# Mutational Analysis of a Nanobody Designed Against an Acetolactate Synthase Subunit

The target was the acetolactate synthase 2 regulatory subunit from Ectothiorhodospira.

Target sequence: MNPQFQLLARPADGSLERILRTVRSRGFEVRDMHVRLDDDGHRYHVRLKVAGSRDPAMLARQLEKLCDVEHLAALHTAGAADEPANAPRMAAG

Starting nanobody: EVKLVESGGGLVQPGGSLRLSCAASGGTLDTVSSGWYRQTPGKQRDLVADIYKDGGTDYGDSVKGRFTISRDNTKNTVYLQMNSLKPEDTAVYYCARLSLTEGGGRTTLPVYWGQGTQVTVSS

Here is the predicted structure of the unmutated complex.
Amino acid sequence: MNPQFQLLARPADGSLERILRTVRSRGFEVRDMHVRLDDDGHRYHVRLKVAGSRDPAMLARQLEKLCDVEHLAALHTAGAADEPANAPRMAAG
Amino acid sequence: EVKLVESGGGLVQPGGSLRLSCAASGGTLDTVSSGWYRQTPGKQRDLVADIYKDGGTDYGDSVKGRFTISRDNTKNTVYLQMNSLKPEDTAVYYCARLSLTEGGGRTTLPVYWGQGTQVTVSS
Repeated sequence: MNPQFQLLARPADGSLERILRTVRSRGFEVRDMHVRLDDDGHRYHVRLKVAGSRDPAMLARQLEKLCDVEHLAALHTAGAADEPANAPRMAAG
Repeated sequence: EVKLVESGGGLVQPGGSLRLSCAASGGTLDTVSSGWYRQTPGKQRDLVADIYKDGGTDYGDSVKGRFTISRDNTKNTVYLQMNSLKPEDTAVYYCARLSLTEGGGRTTLPVYWGQGTQVTVSS
């Protein structure tokens, strides 16, 4: 529904712009973006919520290819990957 | 092998409070961020609270002002204090940890998840 990612990116000139361009070029809309520069100034922490009808795994692969993106975590997979092991049941425990 | 162990969930009346804990066991992680997410049946998982290595925090809009995330680095434990609980806070709460792995995850960070703890807010 609304894929969510957390990225660690170099704070190079244009790094945030390239992330946004990739999202748009792959047919996704940005719904929310939060950016923090860590205390050391070495990394942007980018939380990104997007909307679109295309496969979010494809977007993740494209974001990972950006030279500025050092790491990516896909947070939506647990929500899209059916229920977690402890999903609520009808009977209370 | 690192495991996240959640505790503190349960049944509480509206307006009540609960404190969730998430302790990491089985090793030490170089943590990028730790957080809590929640999911109701048929819905996507949503951010509740996140705390970064540098101490910065981020909250979901619906819990801001009512919930507080904190951590104790000496115990490798993350806490979620939930006050003024409402029926719409009823969900399974999962702790999550984004960590750098030894030897270097190249571009994809592993996300470690707890098994979840049920929080039910009902009269």

All structures, and every effect of a mutation on binding, were computed rather than measured.

## 1. D54N and L100I

Binder D54 (each chain is numbered sequentially) formed a salt bridge with target R36 and lay against the like-charged D39, while binder L100 touched target H71. The mutations were predicted to weaken binding and were discarded. The variant could not be placed reliably, leaving the cause unresolved.

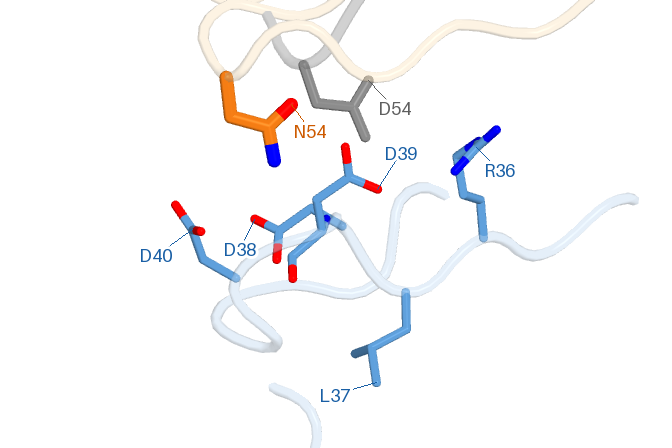
D54N near target R36 and D39, with the old side chain gray, the new one orange and target residues blue. Throughout, dashed lines are the polar contacts of just the one model drawn; the description keeps to bonds found in a majority of the models.

## 2. D50S and L109N

Binder D50 paired with target R47, while L109 rested on target L8 and H71 and shared a backbone hydrogen bond with L72. The change was computed to be unfavorable. No dependable pose emerged, although losing either a charge pair or nonpolar packing was a plausible cause.

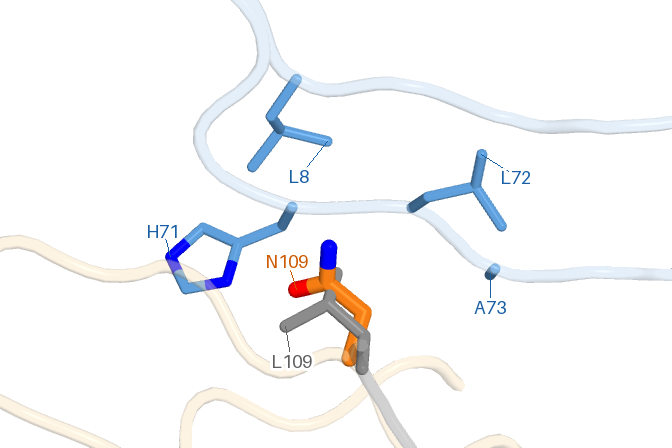
L109N, overlaid on the earlier pose, beside target L8, H71, L72 and A73.

## 3. D54S and T108S

Binder D54 contacted target R36 and D39, and T108 hydrogen-bonded to target E64. Predicted binding was essentially unchanged, so the starting design remained the running best. In a shifted pose, S54 still touched target D39 and the S108 backbone bonded to target H71. Binder D58 took up a salt bridge with target R36, perhaps compensating for the one lost.

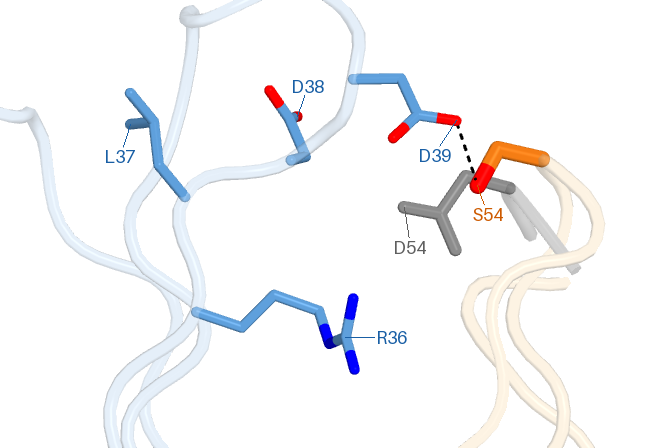
D54S beside target R36 and D39.

## 4. G56A and G103R

Binder G56 only grazed target R36, and G103 had no lasting contact. The pair was predicted to strengthen binding and became the running best. A56 now rested against target R36, whereas R103 found no stable partner. The added methyl group may have helped, but the pose and several CDR3 contacts also changed, and neither mutation was tested alone.

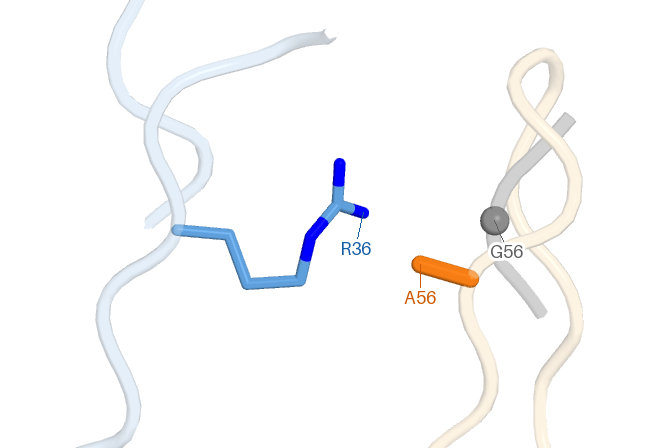
G56A beside target R36.

## 5. T31V and P110E

Neither binder T31, in CDR1, nor P110, in CDR3, touched the target consistently. The mutations were computed to be favorable and were carried forward. The new residues also lacked stable partners. Elsewhere, binder W113 gained contact with target A78 and L98 lost target A73, which did not clearly explain the improvement.

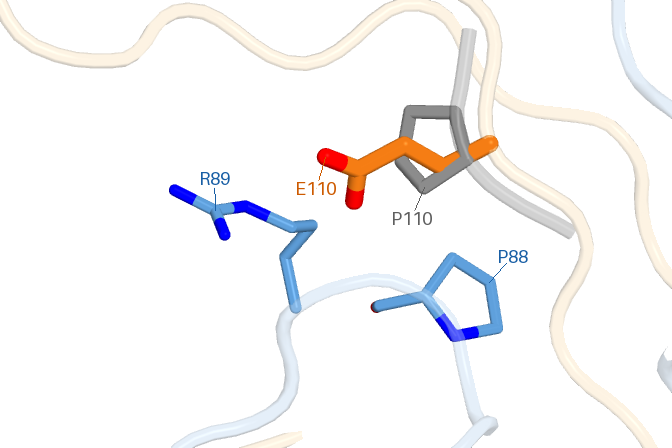
P110E near target P88 and R89, with the old binder overlaid on the new pose.

## 6. A56G and D58E

Binder A56 lay against target R36, while D58 touched target H34 and formed a salt bridge with R47. The computed effect was neutral, and the running best stood. G56 had only marginal contact, but E58 kept both partners and added packing on target R47, possibly offsetting that loss.

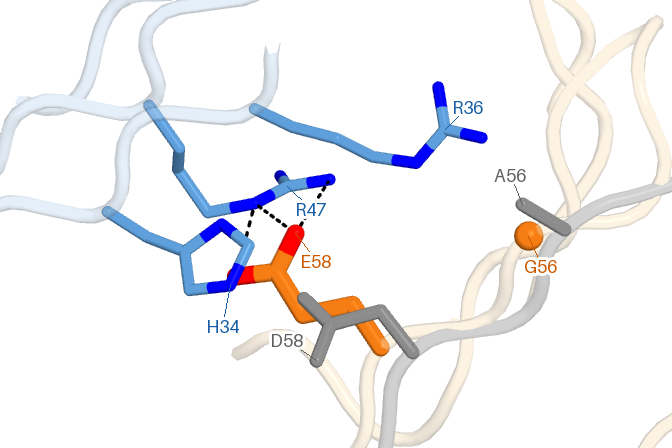
D58E and A56G with target H34, R36 and R47.

## 7. Y52F and Y112F

Binder Y52 packed against target R36 and H45, and Y112 against target M90. Removing both hydroxyl groups left predicted binding about the same, and neither mutation was kept. F52 retained both partners, suggesting that the ring sufficed, while F112 lost its contact. The pose shifted and broke the salt bridge between binder D50 and target R47 without evident net cost.

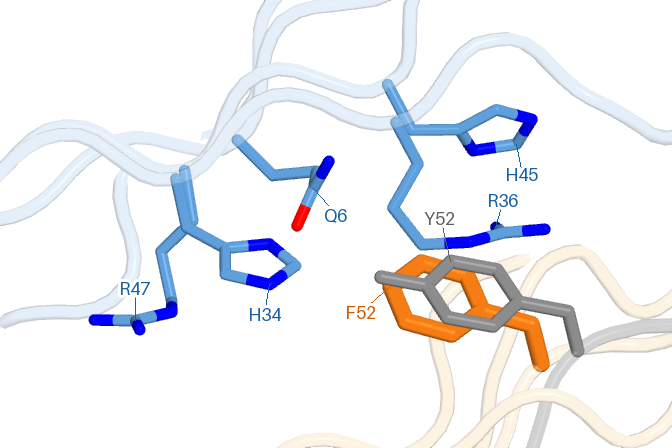
Y52F among target R36, H45 and R47.

## 8. D54Q and L109N

Binder D54 paired with target R36 and bonded to the D39 backbone, while L109 sat against target L8, H71, L72 and A73. The mutations were predicted to weaken binding severely. No trustworthy pose was obtained. Both variants containing L109N had now fared poorly, hinting that a polar amide was ill suited to this patch.

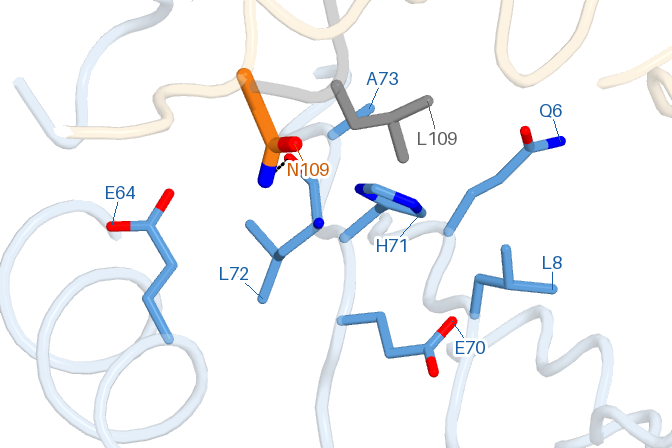
L109N with target L8, H71, L72 and A73.

## 9. D58I and L109F

Binder D58 engaged target H34 and R47, and L109 covered target L8 and H71 through A73. Computed binding scarcely changed, and the pair was not adopted. I58 touched both former partners without a salt bridge, while F109 kept the leucine's contacts and added target Q6. The charge at 58 thus seemed dispensable, and a larger hydrophobic residue acceptable at 109.

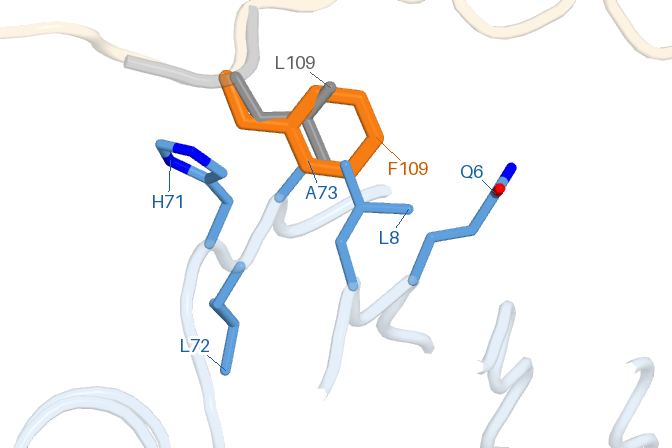
L109F against target Q6, L8 and H71 through A73.

## 10. L100Y and L109I

Both binder leucines touched target H71, with L109 also reaching target L8, L72 and A73. Their replacement was computed to be strongly unfavorable. Y100 added target L8 and I109 kept the same partners, so the contacts did not explain the loss. The pose moved, perhaps because a bulky ring and a β-branched side chain fitted poorly together.

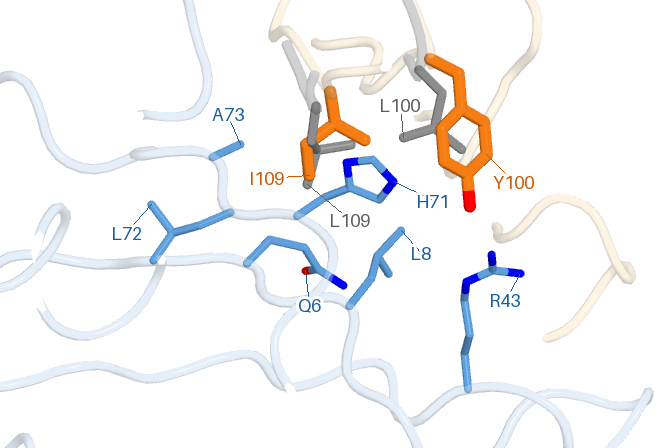
L109I and L100Y around target L8 and H71.

## 11. D58S and L98F

Binder D58 contacted target H34 and R47, and L98 touched target Q6. The prediction showed no appreciable change, leaving the running best in place. S58 hydrogen-bonded to target R47, and F98 extended to target A73 and L75. As the pose shifted, binder V111 lost target L75 and W113 lost target A78, so gains and losses may have cancelled.

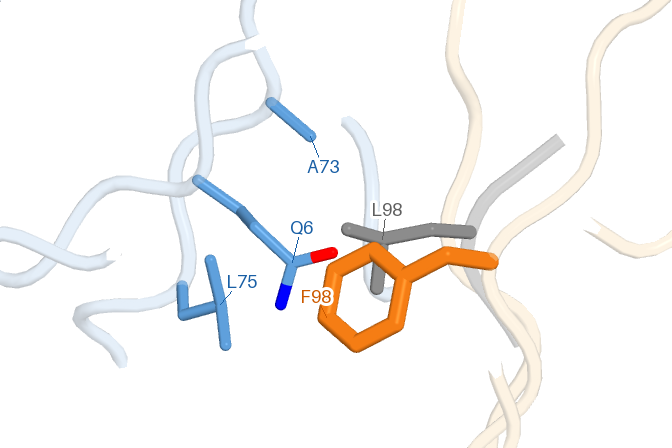
L98F with target Q6, A73 and L75.

## 12. L100Y and E110L

Binder L100 rested on target H71, whereas E110 had no regular partner. This combination was predicted to weaken binding. L110 remained unengaged, while Y100 added packing on target L8 and a hydrogen bond to R43. The pose moved, however, and binder R45 lost its bond to the target A78 backbone. Tyrosine may have gained its contacts at the expense of the overall fit.

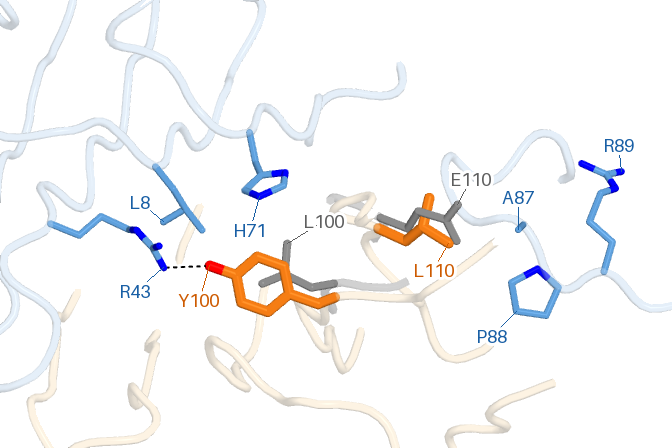
L100Y and E110L with target L8, R43, H71 and P88.

## 13. L100R and R103A

Binder L100 contacted target H71, and R103 just brushed target P88. The pair was computed to be highly unfavorable. Without a credible pose the cause remained uncertain, but a long, charged side chain at 100 may have been hard to accommodate near target L8 and R43.

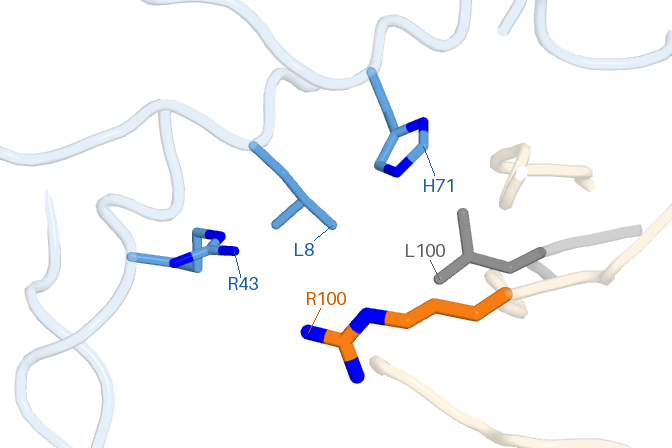
L100R near target L8, R43 and H71.

## 14. T108V and V111F

Binder T108 made glancing contact with target H71, and V111 touched target L75. The mutations were predicted to strengthen binding and joined the running best. In an adjusted pose, V108 had no persistent contact, while F111 spread across target Q6, A73, A74 and L75. Broader coverage of this largely nonpolar strand surface was the likely benefit, although T108V could have contributed.

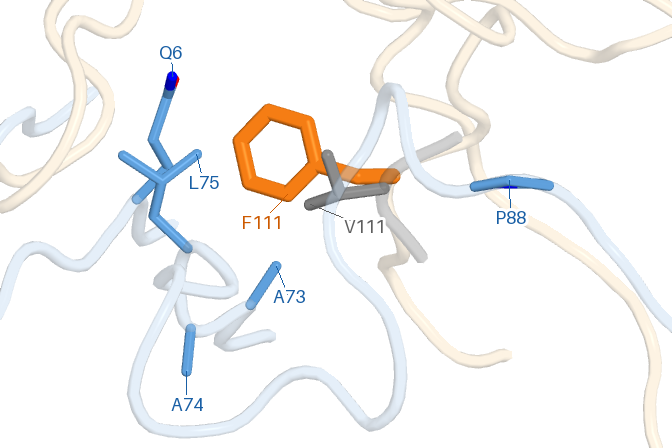
V111F beside target Q6 and A73 through L75.

## 15. L98K and L109I

Binder L98 lay against target Q6, and L109 against target L8 and H71 through A73. Binding was predicted to weaken sharply. K98 hydrogen-bonded to target Q6, but I109 lost target L72 and A73, and the shifted pose lacked the salt bridges from binder D46 and D50 to target K49 and R47, respectively. Either a partly buried charge or altered branching could have disturbed the packing.

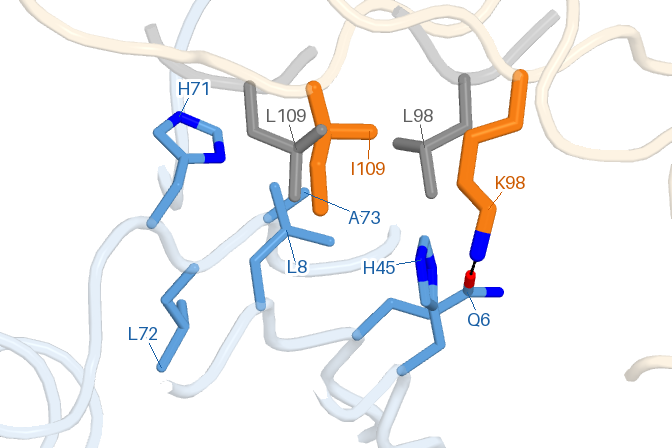
L109I and L98K with target Q6, L8 and H71 through A73.

## 16. D50H and Y52E

Binder D50 paired with target R47, while Y52 hydrogen-bonded to that arginine and lay against target R36 and H45. The change was computed to be unfavorable. H50 merely skimmed target Q6, and E52 formed a salt bridge with target R36 and a hydrogen bond with H45. These apparently did not replace the ring and both links to target R47.

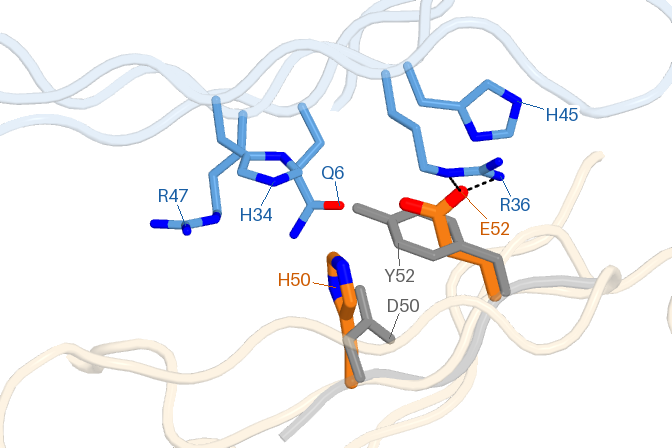
Y52E and D50H among target Q6, R36, H45 and R47.

## 17. A56G and F111V

Binder A56 touched target R36, and F111 covered target Q6 and A73 through L75. Restoring both starting residues was predicted to weaken binding. G56 hardly reached its partner, V111 retained only target L75, and binder Y37 lost a hydrogen bond to target Q6. Because A56G had been tolerated alongside D58E, loss of the phenylalanine was the likelier cause.

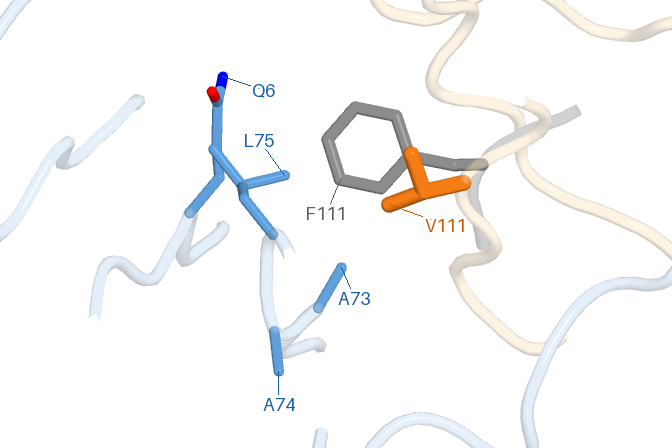
F111V beside target Q6 and A73 through L75.

## The final design and the target's preferences

The best design came from round 14 and carried T31V, G56A, G103R, T108V, P110E and V111F. It was predicted to bind far better than the starting nanobody, with moderate confidence in the modelled interface.

Final sequence: EVKLVESGGGLVQPGGSLRLSCAASGGTLDVVSSGWYRQTPGKQRDLVADIYKDGATDYGDSVKGRFTISRDNTKNTVYLQMNSLKPEDTAVYYCARLSLTERGGRTVLEFYWGQGTQVTVSS

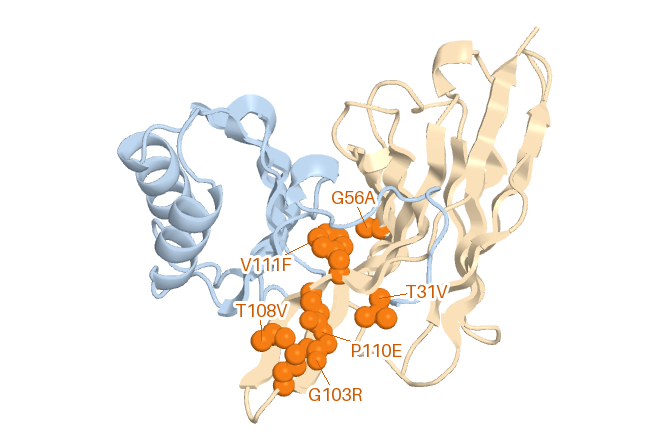
The final complex, with the target pale blue, the binder pale orange and side chains that differ from the start as orange spheres.

The predictions favored hydrophobic CDR3 side chains over target Q6, L8 and H71 through L75: leucine at binder positions 98, 100 and 109, and phenylalanine at 111. Phenylalanine was also tolerated at 98 and 109. In CDR2, they favored acidic residues and an aromatic ring at 52 facing target R36 and R47, with alanine at 56, although the individual charges at 54 and 58 appeared replaceable.

Because mutations came in pairs, individual effects remained inferences. With that caveat, the predictions argued against isoleucine, tyrosine or arginine at binder position 100, asparagine or isoleucine at 109, lysine at 98, glutamate at 52, and serine or histidine at 50.